Student: What surface of the target does this minibinder cover?

Tutor: An exposed strand edge and a neighbouring helix on the DAC domain of DisA, the DNA integrity scanning protein of Beutenbergia cavernae. The structures are modelled, so every binding effect is a prediction, not a measurement.

Student: The target sequence is: DPTGRAVLRAVAPGTELRDGLERILRGRTGALIVLGYDEVVEEMCSGGFVLDVAFSATRLRELAKMDGAIVLDRGATRVLRAAVQLLPDAAIETGESGTRHRTAERAAKQTGFPVISVSQSMRIVAIYSDGRRWVLEDS

The starting binder is: DDDELDEDEEEVLKKVKEVFKLHGIYFNTGGMSEKEKKKYYKKLAKKVKKFEKNKEEVEELKKQYKEAEDKEDKLEVFIIYLVKVLYMN

How does predicted affinity respond to E76Q?

Tutor: Predicted affinity holds steady, so the start remains the running best. Glu76, in the binder's fourth helix, forms a salt bridge with target Arg59; glutamine rests against target Thr58 instead. The bridge seems dispensable, perhaps because binder Glu72 also pairs with that arginine.

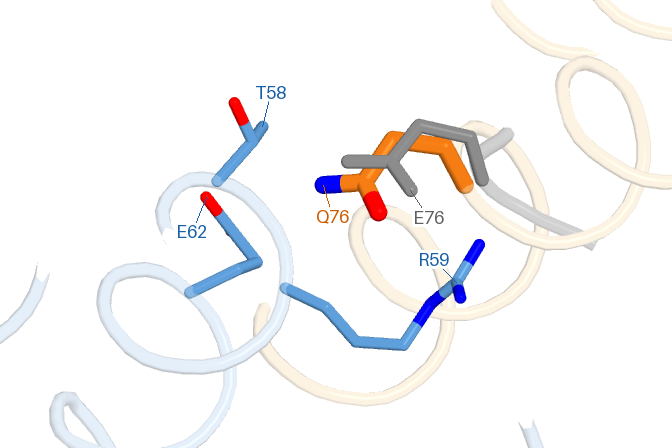
E76Q beside target Thr58, Arg59 and Glu62, with the old side chain gray, the new one orange and target residues blue. Only one of the repeated predictions is pictured each time, with dashes for its possible hydrogen bonds; some don't hold up in repeat predictions, and the text doesn't count them.

Student: What is expected of V83R?

Tutor: Decline. Val83, on the same helix, fits against target Glu62, Lys65 and Met66. Arginine loses the Glu62 contact and brings positive charge near Lys65, while binder Ile79 loses some packing. Repulsion and bulk may both contribute.

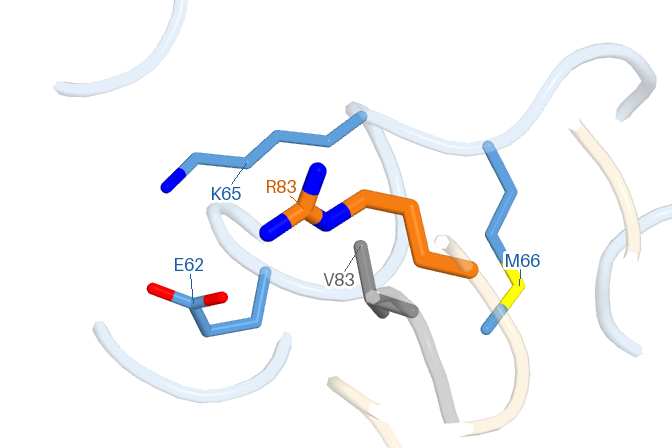
V83R with target Glu62, Lys65 and Met66.

Student: What happens to binding when the binder carries L86M?

Tutor: Binding probably improves, and this mutant becomes the running best. Leu86, late in the fourth helix, touches target Phe49; the longer, flexible methionine also reaches target Met66, plausibly filling a hydrophobic gap. Among other shifts, binder Tyr40 gains contact with the target strand and binder Tyr87 leaves Met66.

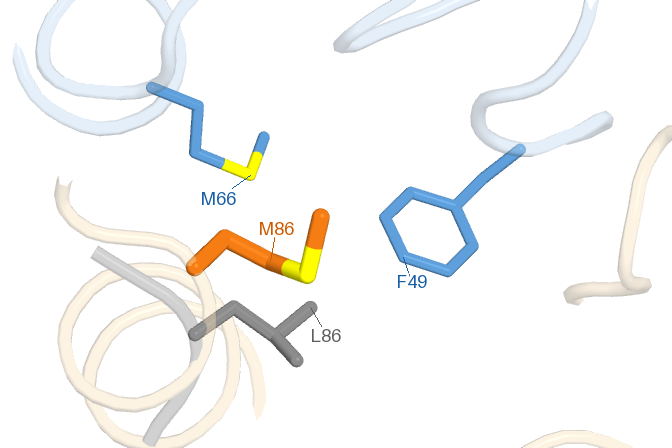
L86M with target Phe49 and Met66.

Student: What does Y40K do to predicted affinity?

Tutor: Predicted affinity falls sharply. Tyr40, in the binder's second helix, lies against target Gly47 and hydrogen-bonds to the Gly48 backbone. With lysine, no reliable bound arrangement emerges. Glycines leave the backbone exposed, which may suit a flat ring better than a charged chain.

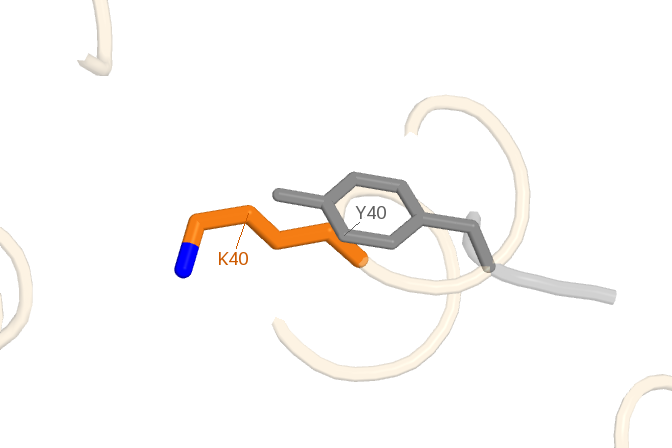
Y40K, with the old binder laid onto the new pose.

Student: Sum up the prediction for Y26R.

Tutor: A steep decline. Tyr26, in the binder's strand, pairs backbone to backbone with target Val50, and the mutant cannot be placed with confidence. Arginine could make the same bond, so that contact alone doesn't explain the loss.

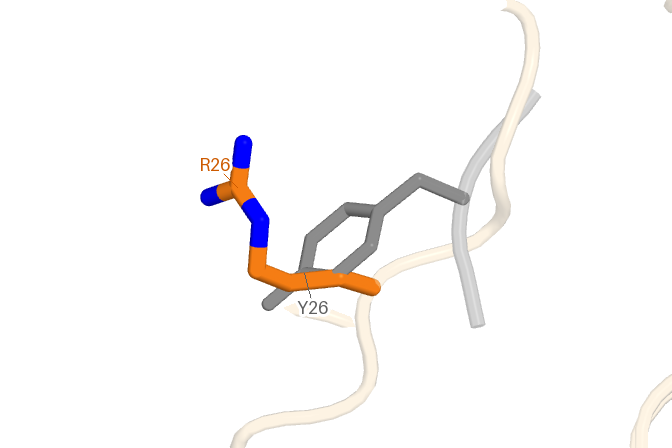
Y26R, with the old binder superimposed on the new pose.

Student: How does binding fare with Y40T?

Tutor: It probably deteriorates greatly, and the binder's placement is uncertain. Threonine has a hydroxyl too, but is presumably too short to reach target Gly47 and Gly48 as tyrosine does.

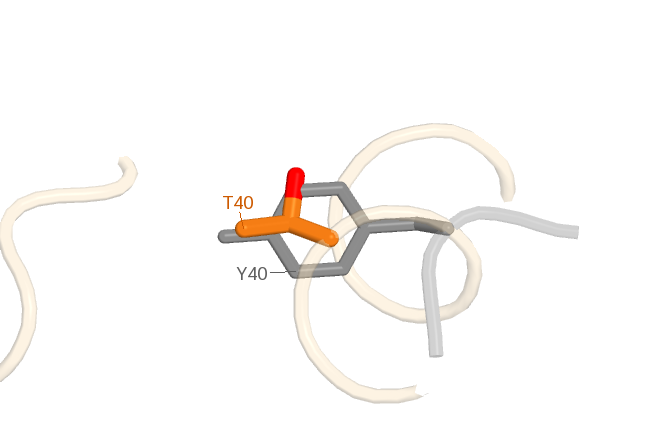
Y40T, with the old binder overlaid on the new pose.

Student: Describe the effect of N89D on predicted affinity.

Tutor: Predicted affinity falls. Neither residue at the binder's tail contacts the target consistently, and binder Tyr87 even gains a hydrogen bond to target Arg28. The contacts leave this result unexplained.

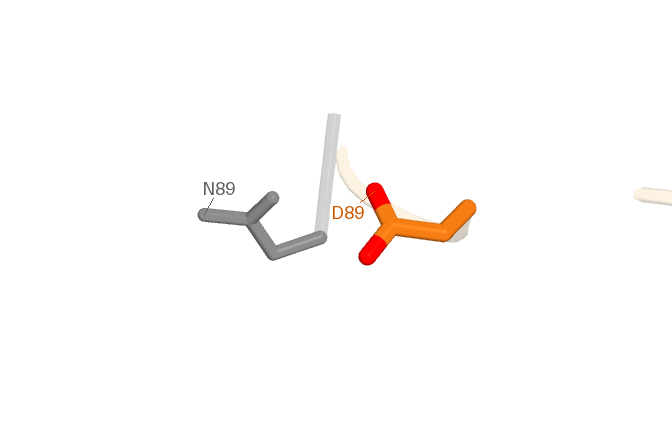
N89D, with the old binder aligned to the new pose.

Student: A verdict on the predicted consequence of G24S?

Tutor: Decline. Either residue in this binder loop only grazes target Val50, Leu51 and Asp52, but with serine, binder Asn28 and Tyr40 lose some packing. Glycine's flexibility may help position the adjoining strand.

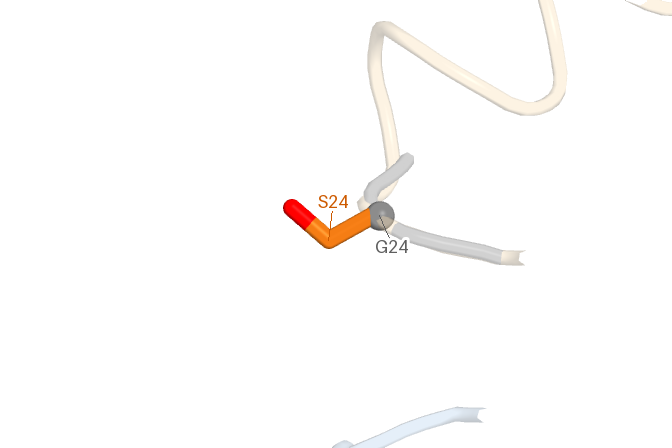
G24S in the binder.

Student: What happens to binding with N28E?

Tutor: It probably deteriorates badly. Asn28, in the binder's strand, hydrogen-bonds to the backbone of target Gly47 and Gly48 and nestles against Phe49 and Val50. Glutamate yields no trustworthy pose; a longer, charged side chain likely fits this snug polar site poorly.

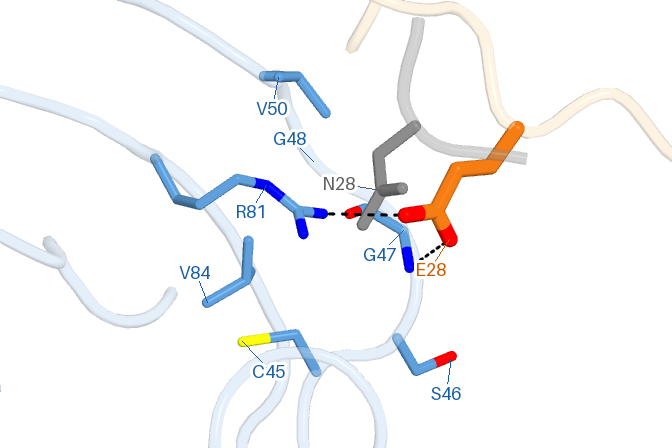
N28E with target Cys45 to Gly48, Val50, Arg81 and Val84.

Student: Where does L75W take predicted affinity?

Tutor: Far down. Leu75, in the binder's fourth helix, sits against target Val53 and Arg59. Tryptophan leaves the docking uncertain, perhaps because its double ring is too large for that space.

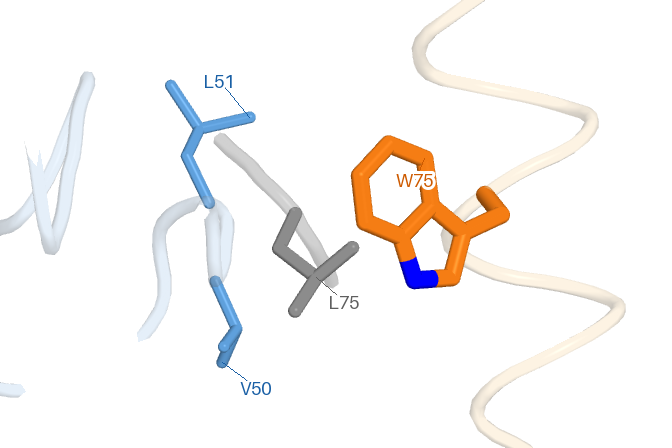
L75W with target Val50 and Leu51, the old binder laid onto the new pose.

Student: Your forecast for Y40Q?

Tutor: Decline. Glutamine keeps neither of tyrosine's contacts with target Gly47 and Gly48, and binder Glu76 loses its salt bridge. The setback is milder than with lysine or threonine, but all three suggest that tyrosine's ring and reach matter.

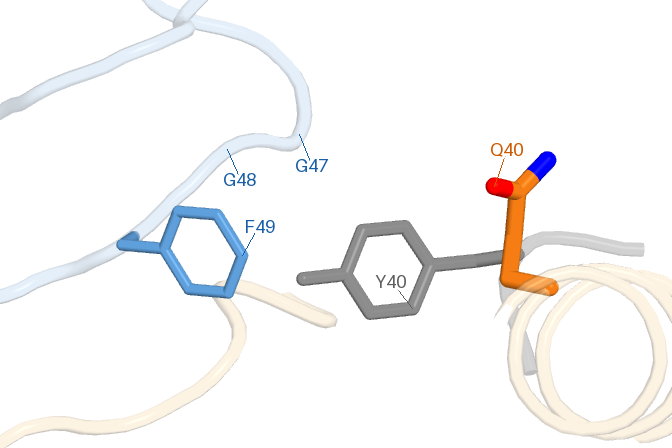
Y40Q with target Gly47, Gly48 and Phe49.

Student: What becomes of binding with E76W?

Tutor: It probably deteriorates severely. Tryptophan trades the salt bridge for packing against target Arg59 and Glu62, while binder Asn28, Tyr40 and Ile79 lose some of theirs. Since glutamine is tolerated in the starting design, bulk is a likelier cause than lost charge.

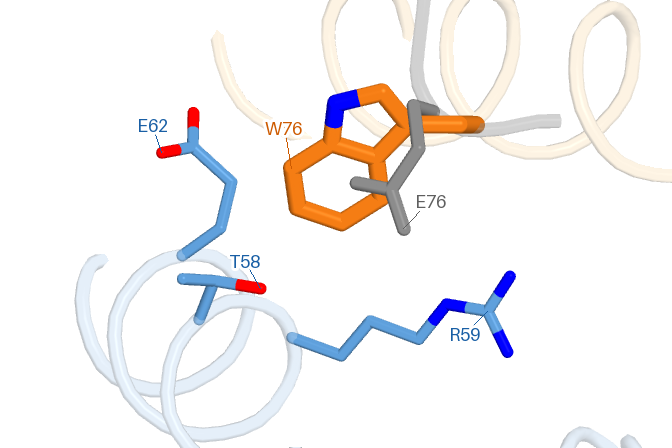
E76W with target Thr58, Arg59 and Glu62.

Student: How does predicted affinity move with Y87N?

Tutor: It rises, and this change joins L86M in the running best. Tyr87, near the end of the binder's fourth helix, has no steady partner, whereas asparagine hydrogen-bonds to the backbone of target Lys65. The short amide seems better placed for that bond. Binder Ile25 also regains contact with target Phe49.

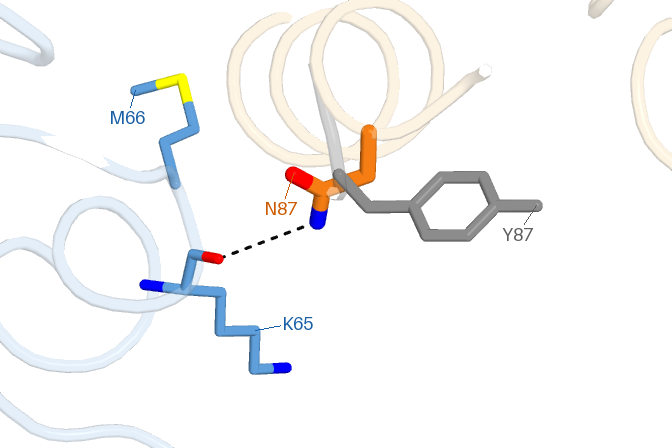
Y87N with target Lys65 and Met66.

Student: What binding consequence is predicted for I80H?

Tutor: None. Ile80, on the same binder helix, leans on target Glu62. Histidine keeps that contact and adds a hydrogen bond, whose benefit may be offset by the cost of shedding water. The running best keeps isoleucine.

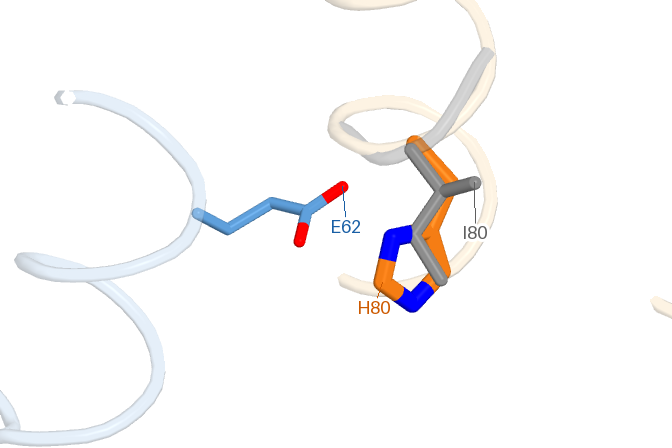
I80H with target Glu62.

Student: What happens to binding when the binder carries L44F?

Tutor: Binding probably improves, and the change is kept. Leu44, in the binder's second helix, makes no lasting target contact; phenylalanine reaches target Phe49, plausibly adding favorable aromatic packing. Binder Asn28 also gains a backbone hydrogen bond with target Gly47.

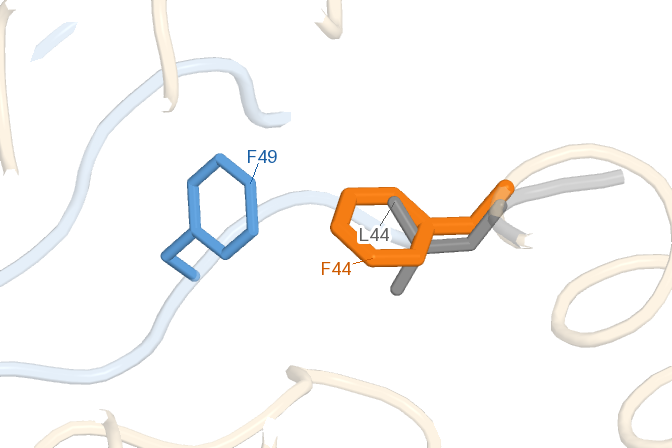
L44F with target Phe49.

Student: Which design ranks highest overall?

Tutor: The mutant combining L44F, L86M and Y87N, predicted to bind far better than the start: DDDELDEDEEEVLKKVKEVFKLHGIYFNTGGMSEKEKKKYYKKFAKKVKKFEKNKEEVEELKKQYKEAEDKEDKLEVFIIYLVKVMNMN

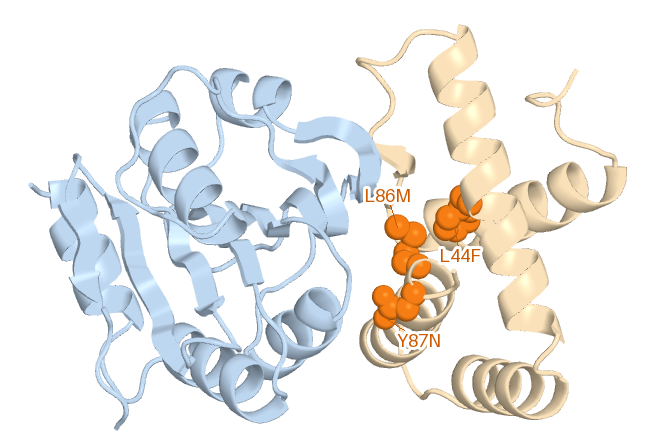
The final complex, target pale blue and binder pale orange, with side chains that differ from the start as orange spheres.

Student: So what does this target want from a binder?

Tutor: The predictions favor surrounding target Phe49 with hydrophobic side chains: binder Phe20, Ile25, Phe27, Phe44, Leu82 and Met86. Along the target's strand edge, they favor backbone pairing through binder Tyr26 and Asn28, with Gly24 in the preceding loop and Tyr40 over the target's glycines.

Against the target helix, they favor aliphatic residues at binder positions 75, 79 and 83, and a small hydrogen-bonding amide at 87. Binder Glu72 and Glu76 pair with target Arg59, though 76 tolerates glutamine, as 80 does histidine. They disfavor tryptophan at 75 or 76, arginine at 26 or 83, acidic residues at 28 or 89, and every replacement tried for Tyr40.